Student: The target is an Hpt domain-containing protein from Bdellovibrio sp.

Target sequence: MSEKIDIPLDARLKYVERRKQDLADCRTAISKLDFKCLERVGHQIKGNATTFGFDELSTIAIEMENQALKKDVEKLKTTLKKFETYLARLK

Starting binder: PSLRERFERLIEEFERVVREWRRRVHGDEARRIDREFERIMRAIERADDEDQLEDFADLLSAFLRRARRELRRENQ

Predicted complex (target, then binder):
Amino acid sequence: MSEKIDIPLDARLKYVERRKQDLADCRTAISKLDFKCLERVGHQIKGNATTFGFDELSTIAIEMENQALKKDVEKLKTTLKKFETYLARLK
Amino acid sequence: PSLRERFERLIEEFERVVREWRRRVHGDEARRIDREFERIMRAIERADDEDQLEDFADLLSAFLRRARRELRRENQ
């Protein structure tokens, strides 16, 4: 088996729902220029997304954390769109 | 009890139940369980944020329910 874990369905669904809440929080944070929130959320997701089998989400989280550190609002908007699009593809 | 303390107790129960389940499986399934367990425990060891612990607690609880279900089937 590769580095991905065979995650039970109920754990995967809960993980995805929490990430949808995180996306909503990040949208609020960017409208308030709350870069600390964006950095924190990016760091949290970066730390465990690959364990739950979401490699692309981990990449998105790394981008978001770095962009929040640089206070790069335009790139953050683009990255949040990637975040939303990725979550919408998950079933 | 604190979130950390509840999580540590969950880990102990998970290890105990998985070890029992592991003794009853063989071959490729046994190797898969070993890899999954090791990967989960390594990821938890690297966790440095309490919010990440909630995600891992859900994962451990789900695996624990699965392991207990499999143990009941093997006993029947």

Tutor: All structures and binding effects here come from computed models of the complex and their evaluation, with nothing measured.

Student: With the starting binder as the reference, what happens on changing its leucine 59 to isoleucine?

Tutor: Predicted affinity decreases sharply. In the reference, Leu59 on helix 3 rests against the target's Ile7 and Phe52, while the candidate has no reliably modelled binding arrangement. Isoleucine is just as hydrophobic but branches closer to the backbone, so shape probably matters here.

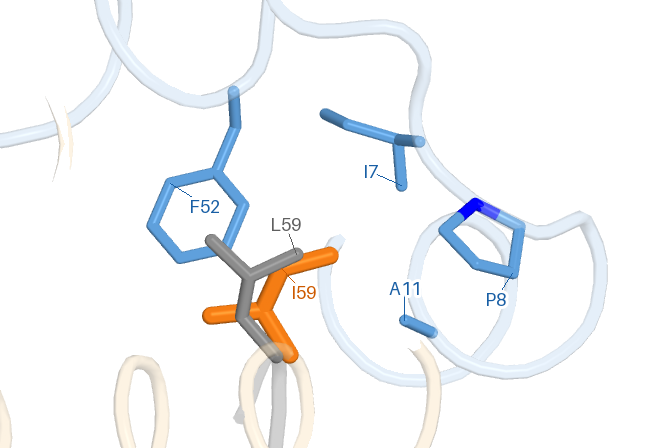
Leucine 59 to isoleucine near target Ile7, Pro8, Ala11 and Phe52, with the old side chain gray, the new one orange and target residues blue. Each close-up shows one of several predicted models, with close polar atoms joined by dashes; the text goes by what most predictions agree on, which may be fewer bonds.

Student: What about aspartate 55 to histidine, on the same helix?

Tutor: That brings a large predicted loss. Asp55 forms salt bridges with the target's Arg18 and Arg19, hydrogen bonds to Asn48, and lies against Tyr15 and Phe52. With histidine, the binder's placement becomes uncertain. A bulkier, mostly neutral ring is presumably a poor substitute for a small carboxylate beside two arginines.

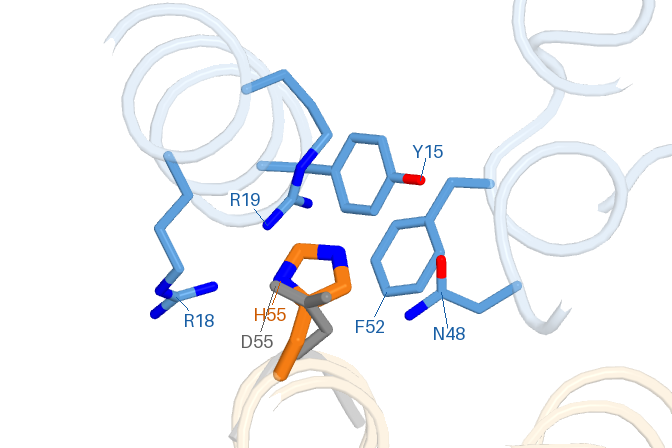
Aspartate 55 to histidine, overlaid on the reference pose, with target Tyr15, Arg18, Arg19, Asn48 and Phe52.

Student: And aspartate 51 to glycine?

Tutor: Predicted affinity increases, and this candidate becomes the reference. Asp51, early in helix 3, had a salt bridge to target Arg40 and a hydrogen bond to Gln44, whereas glycine only grazes Gln44. However, binder Asp48 now leans on target His43, and binder Gln52 gains a hydrogen bond to that residue's backbone. Removing the side chain may let these neighbours settle closer, although binder Arg39 loses a backbone bond to target Thr50.

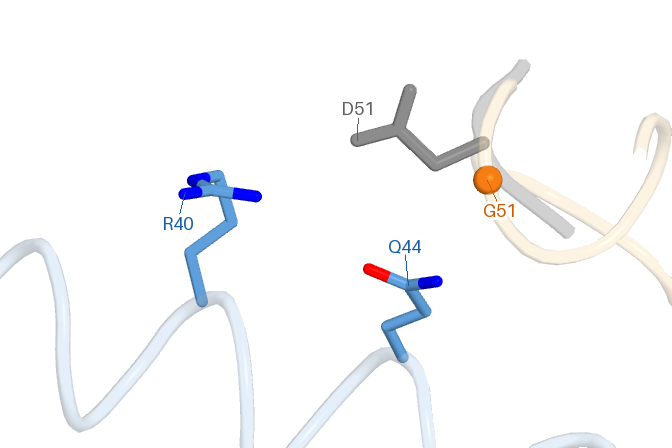
Aspartate 51 to glycine, with target Arg40 and Gln44.

Student: Suppose we combine isoleucine 40 to leucine with arginine 66 to leucine.

Tutor: Predicted affinity is essentially unchanged, so the reference stays. On helix 2, Leu40 covers target Ile5 as isoleucine did. On helix 3, Leu66 keeps the contact with target Pro8 but gives up arginine's salt bridge and backbone hydrogen bond to Asp6. Those polar links seem dispensable, at least in this pairing.

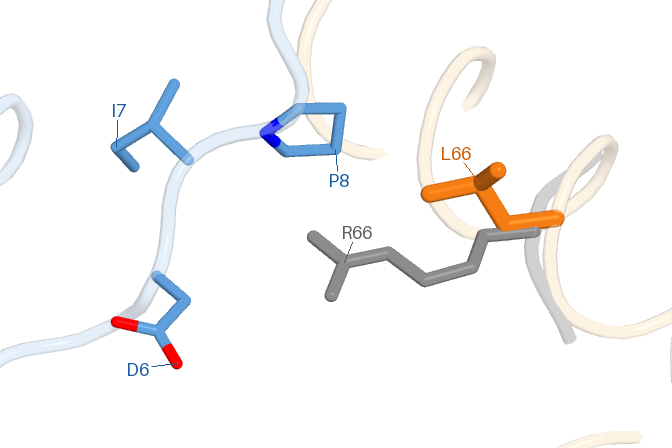
Arginine 66 to leucine, with target Asp6, Ile7 and Pro8.

Student: How does aspartate 49 to threonine fare?

Tutor: There is no clear predicted gain or loss, and it is not adopted. Either side chain at this loop position sits against target Gln44, suggesting that the charge is unnecessary. A few nearby contacts disappear, including the two recently gained with target His43, at no evident cost.

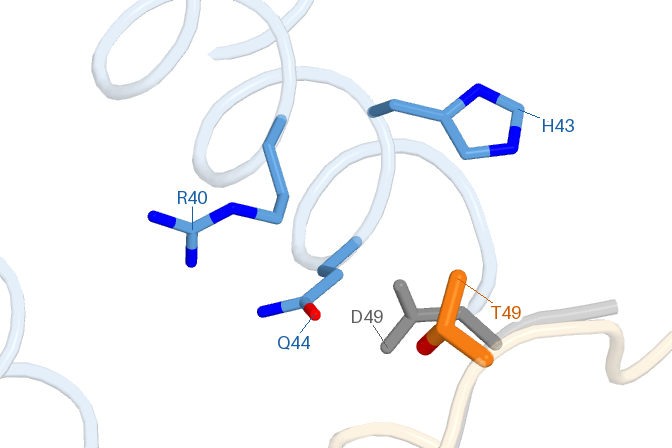
Aspartate 49 to threonine, with target Arg40, His43 and Gln44.

Student: What comes of glutamine 52 to leucine with alanine 62 to methionine?

Tutor: A large predicted loss, with no dependable model of the complex. Binder Gln52 hydrogen bonds to the backbone of target His43 and Gln44, which leucine's side chain cannot do. Binder Ala62 lies against target Pro8, where methionine might be too bulky. Either replacement could be responsible.

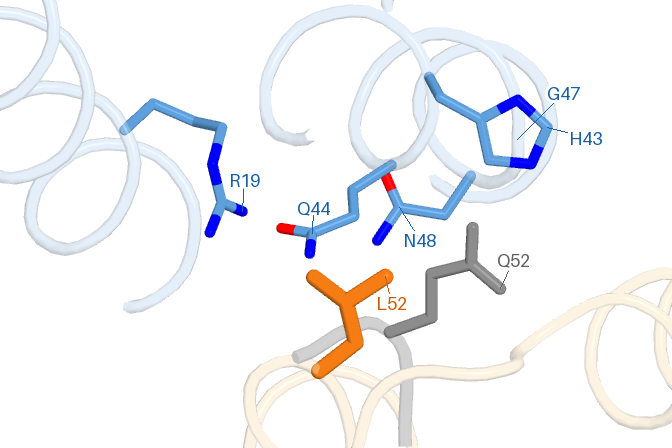
Glutamine 52 to leucine, with target Arg19, His43, Gln44, Gly47 and Asn48.

Student: And aspartate 55 to isoleucine with leucine 59 to tyrosine?

Tutor: Predicted affinity falls steeply, and the binder has no convincing placement. Isoleucine offers no charge to the target's Arg18 and Arg19, while tyrosine brings a large ring to where leucine met Ile7 and Phe52. Both are plausible causes, and this candidate cannot separate them.

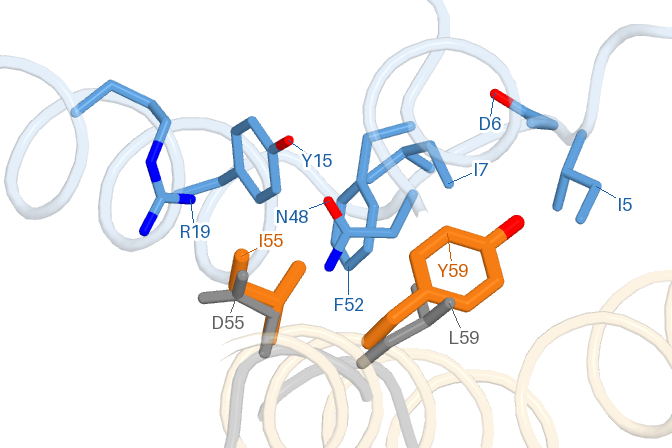
Aspartate 55 to isoleucine and leucine 59 to tyrosine, overlaid on the reference pose, with target Ile5, Ile7, Tyr15, Arg19, Asn48 and Phe52.

Student: What about glutamate 36 to aspartate with leucine 64 to isoleucine?

Tutor: The pair gives a large predicted gain, and both enter the reference. Glu36 on helix 2 only brushed the target's Ile5 and Asp6. The shorter Asp36 nestles against Ile5 and hydrogen bonds to the backbone of Asp6, which may steady this target loop. Position 64 has no consistent target contact with either side chain, but an effect through the binder's own fold cannot be excluded.

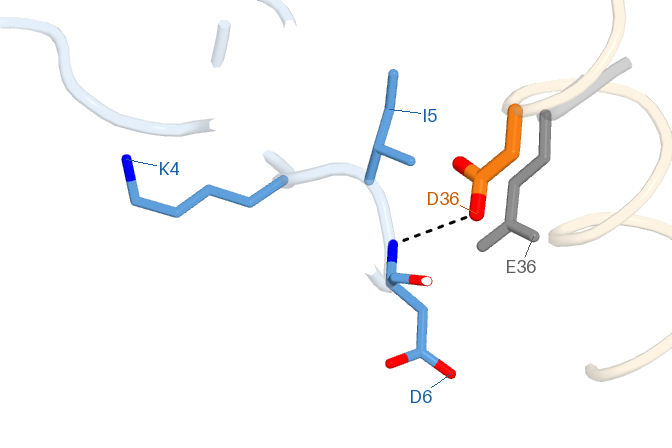
Glutamate 36 to aspartate, with target Lys4, Ile5 and Asp6.

Student: Next door, what does arginine 35 to glutamine do?

Tutor: Predicted affinity holds about level, leaving the reference as it is. Binder Arg35 forms a salt bridge with target Glu3, and glutamine makes no lasting contact. A charge pair near the end of a chain may be too exposed and mobile to contribute much.

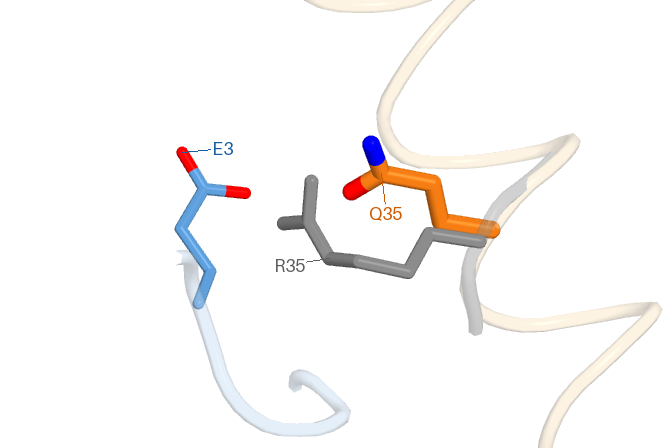
Arginine 35 to glutamine, with target Glu3.

Student: And isoleucine 40 to serine?

Tutor: Predicted affinity decreases. Binder Ile40 covers target Ile5, which the small, polar serine hardly reaches. Backbone hydrogen bonds along that target loop shift, and binder Asp36 comes close to the like-charged target Asp6. Since leucine was tolerated earlier, hydrophobic cover for Ile5 is probably what is missing.

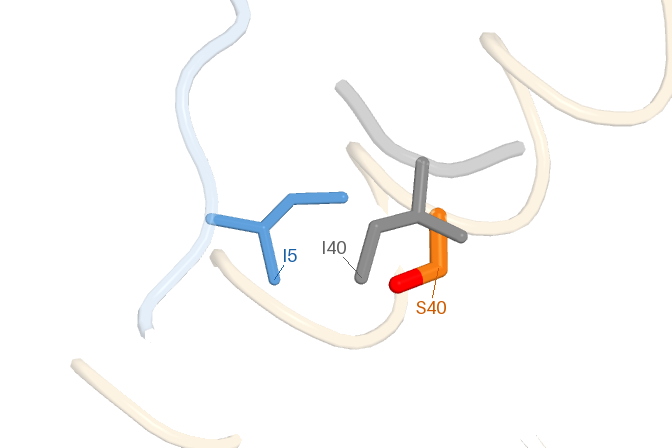
Isoleucine 40 to serine, with target Ile5.

Student: Take isoleucine 33 to alanine, aspartate 49 to threonine and aspartate 58 to asparagine together.

Tutor: They yield a predicted gain, and the reference takes all three. Position 33 has no regular target contact before or after, and Thr49 still meets target Gln44. Asn58 stays against target Lys14 but gives up aspartate's salt bridges to Lys14 and Arg18. Elsewhere, binder Arg32 gains a hydrogen bond to the backbone of target Lys4, and the backbone bond to target Arg18 passes from binder Glu54 to Gly51. These contacts do not clearly explain the gain, and no single replacement can be credited.

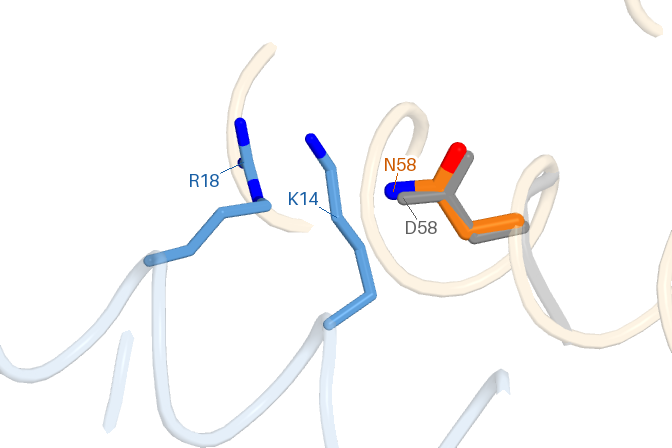
Aspartate 58 to asparagine, with target Lys14 and Arg18.

Student: What if we change glycine 51 to aspartate and alanine 62 to glycine?

Tutor: Predicted affinity stays about the same, and neither is kept. Asp51 retains the backbone bond to target Arg18 and adds contact with Gln44. Gly62 loses alanine's close fit against target Pro8 and Ala11. The effects could offset each other, or glycine's earlier advantage at 51 may depend on its surroundings.

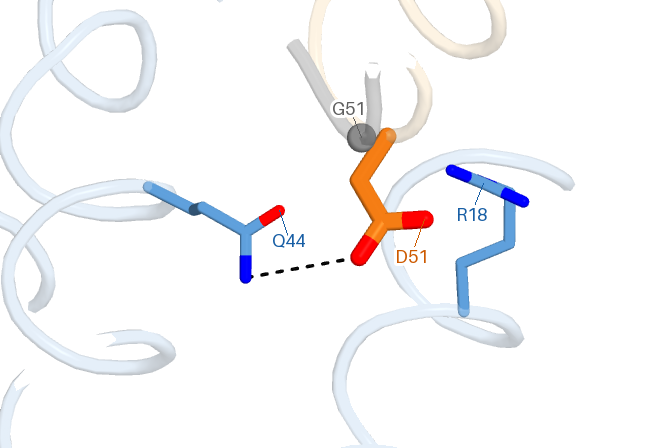
Glycine 51 to aspartate, with target Arg18 and Gln44.

Student: How about aspartate 36 to glutamate with phenylalanine 63 to valine?

Tutor: The result is a large predicted loss. Glu36 keeps the hydrogen bond to the backbone of target Asp6 but brings its own negative charge near that residue's side chain, and binder Arg32 loses its bond to target Lys4. Val63 still touches target Pro8, though it is much smaller than phenylalanine. Repulsion and reduced bulk could both contribute.

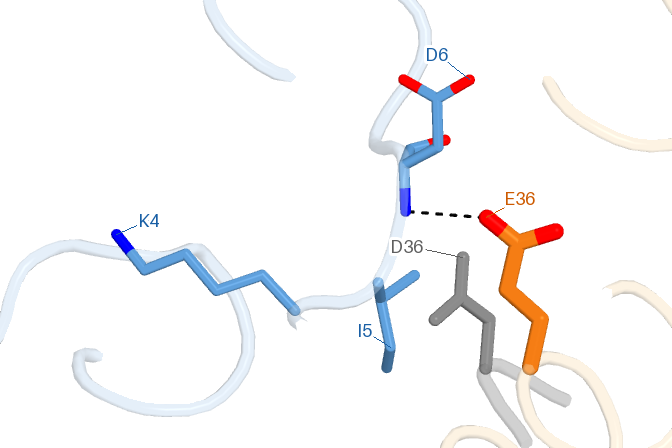
Aspartate 36 to glutamate, with target Lys4, Ile5 and Asp6.

Student: And arginine 32 to glutamine, aspartate 36 to tryptophan and phenylalanine 56 to methionine?

Tutor: Predicted affinity decreases with this set. Gln32 and Trp36 give up the hydrogen bonds to the backbone of target Lys4 and Asp6, although tryptophan lies against Ile5 and Asp6. Met56 on helix 3 keeps phenylalanine's contact with target Phe52 but not with Asn48. Two hydrogen bonds to target His43 also vanish. New contacts from binder Arg46 and Arg66 apparently do not compensate, and the blame cannot be narrowed to one replacement.

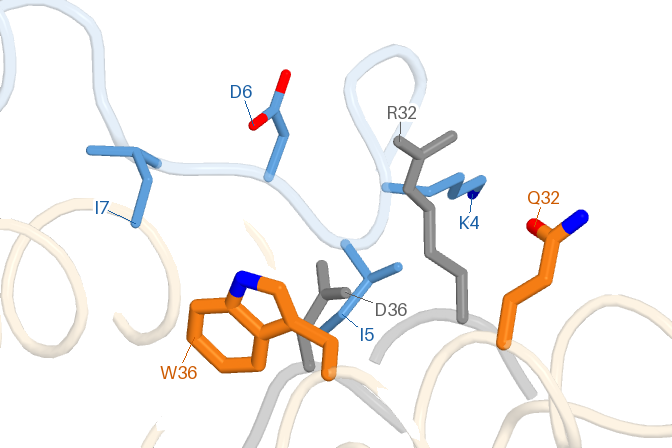
Aspartate 36 to tryptophan and arginine 32 to glutamine, with target Lys4, Ile5, Asp6 and Ile7.

Student: What does phenylalanine 63 to isoleucine do alone?

Tutor: It leaves predicted affinity much as it was, and the reference stands. Ile63 maintains the contact with target Pro8, so an aromatic ring seems unnecessary. Binder Arg32 again loses its bond to target Lys4, here without apparent penalty. This points toward Glu36 in the earlier pair with valine, though valine is smaller still and is not cleared.

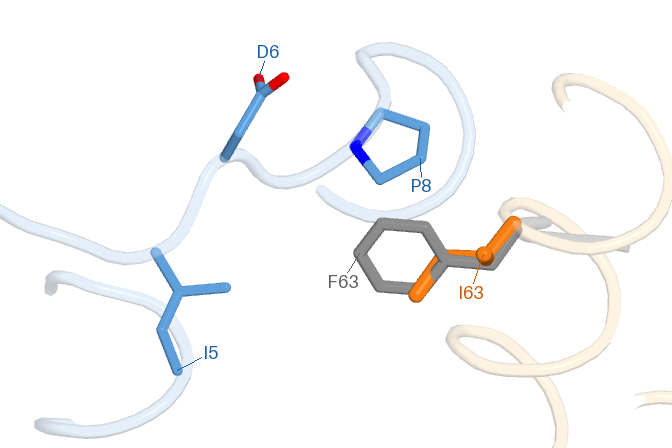
Phenylalanine 63 to isoleucine, with target Ile5, Asp6 and Pro8.

Student: What about threonine 49 to isoleucine with aspartate 55 to glutamate?

Tutor: Predicted affinity drops greatly, and the modelled binding arrangement is unreliable. Glutamate preserves the charge, but its extra length may misalign it with the target's Arg18, Arg19 and Asn48. Position 49 has accepted both aspartate and threonine beside target Gln44, making 55 the likelier cause, although isoleucine is not tested alone.

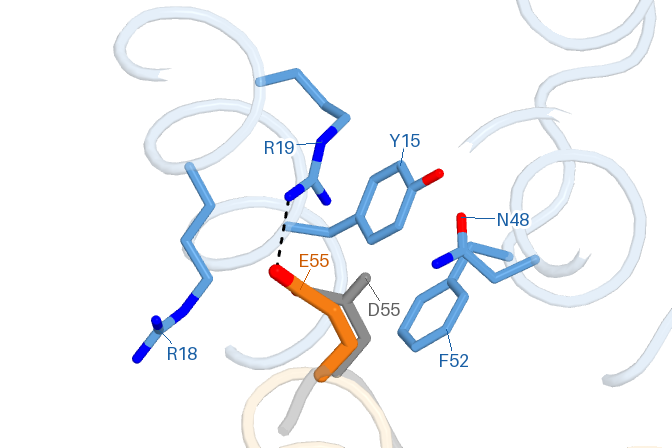
Aspartate 55 to glutamate, with target Tyr15, Arg18, Arg19, Asn48 and Phe52.

Student: And leucine 59 to glutamine?

Tutor: It causes a large predicted loss, with no trustworthy placement for the binder. A polar amide is poorly suited to the hydrophobic surface of target Ile7 and Phe52. Taken with the isoleucine result, this suggests that the site needs both leucine's nonpolar character and its shape.

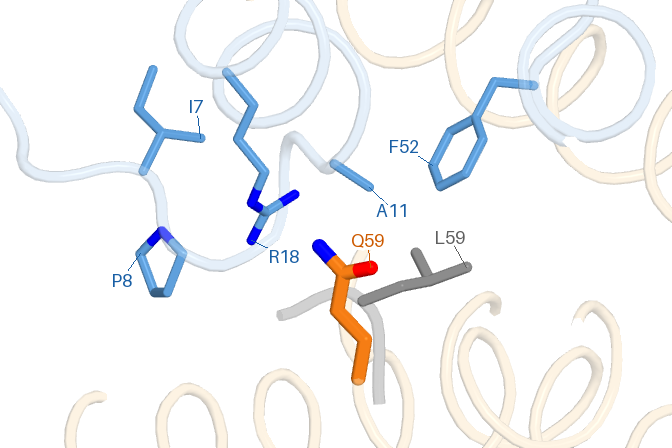
Leucine 59 to glutamine, with target Ile7, Pro8, Ala11, Arg18 and Phe52.

Student: Consider arginine 32 to glutamine, isoleucine 40 to tyrosine and glutamate 54 to arginine.

Tutor: Predicted affinity decreases a great deal. Tyr40 reaches beyond target Ile5 to Ile7 and Thr51, and hydrogen bonds to the backbone of Ile5. Yet Gln32 loses the bond to target Lys4, and binder Asp36 and Arg39 lose theirs to the same loop, perhaps because the ring displaces it. Glu54 on helix 3 lay against target Arg18, whereas Arg54 makes no stable contact, possibly through charge repulsion. The individual effects remain unresolved.

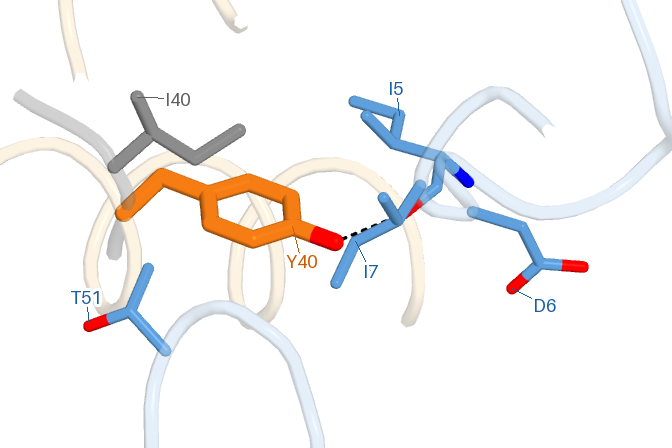
Isoleucine 40 to tyrosine, with target Ile5, Asp6, Ile7 and Thr51.

Student: What happens with aspartate 55 to serine, phenylalanine 63 to methionine and arginine 66 to proline?

Tutor: There is a large predicted loss, and no credible complex emerges. Serine cannot form salt bridges with target Arg18 and Arg19. Methionine changes the surface offered to target Pro8, while proline removes the salt bridge to target Asp6 and may distort helix 3. The outcome matches every other candidate that replaces Asp55, though all three could play a part.

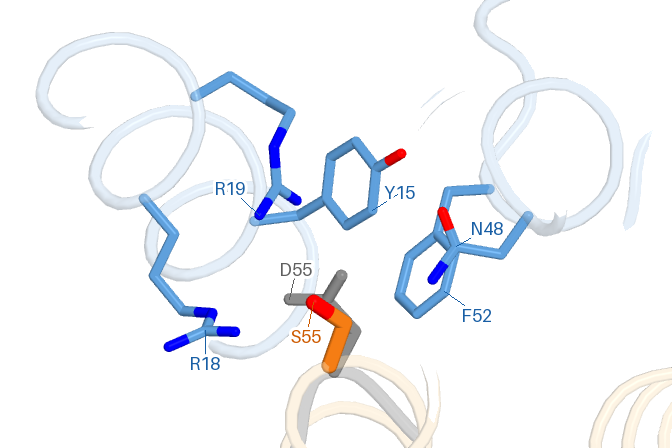
Aspartate 55 to serine, overlaid on the reference pose, with target Tyr15, Arg18, Arg19, Asn48 and Phe52.

Student: Which design comes out best overall?

Tutor: The current reference, which carries Ala33, Asp36, Thr49, Gly51, Asn58 and Ile64. It shows a large predicted gain over the starting binder, and its interface is modelled with confidence.

Final binder: PSLRERFERLIEEFERVVREWRRRVHGDEARRADRDFERIMRAIERADTEGQLEDFANLLSAFIRRARRELRRENQ

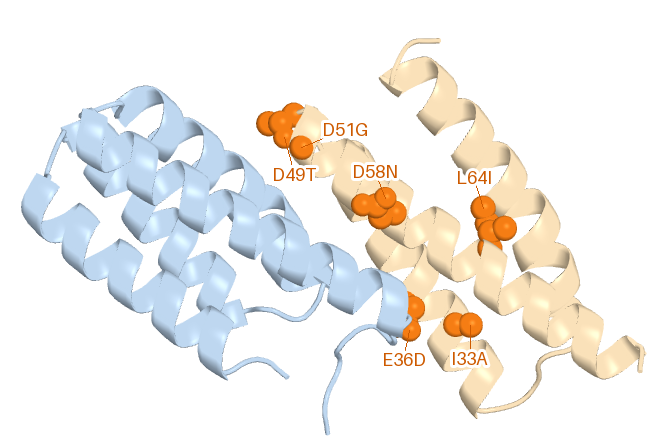
The whole final complex, with the target pale blue, the binder pale orange and the side chains that differ from the start as orange spheres.

Student: So what does this target want from a binder?

Tutor: Above all, the predictions favor two residues on binder helix 3: a short, acidic aspartate at 55 for the target's Arg18, Arg19 and Asn48, and leucine at 59 for its Ile7 and Phe52. Every candidate that alters either suffers a large predicted loss, even with a closely related side chain.

On helix 2, they favor aspartate at 36 to bond with the backbone of target Asp6, and isoleucine or leucine at 40 to cover Ile5. On less direct evidence, they also favor keeping binder Gln52 for the backbone of target His43 and Gln44, Phe56 against target Asn48 and Phe52, and a small residue at 62. At 63, either phenylalanine or isoleucine suits target Pro8.

The salt bridges from binder positions 35, 51, 58 and 66 appear optional. The predictions disfavor a small polar residue at 40 and, from combined replacements only, larger side chains at 36, 40 or 62 and a positive charge at 54 beside target Arg18.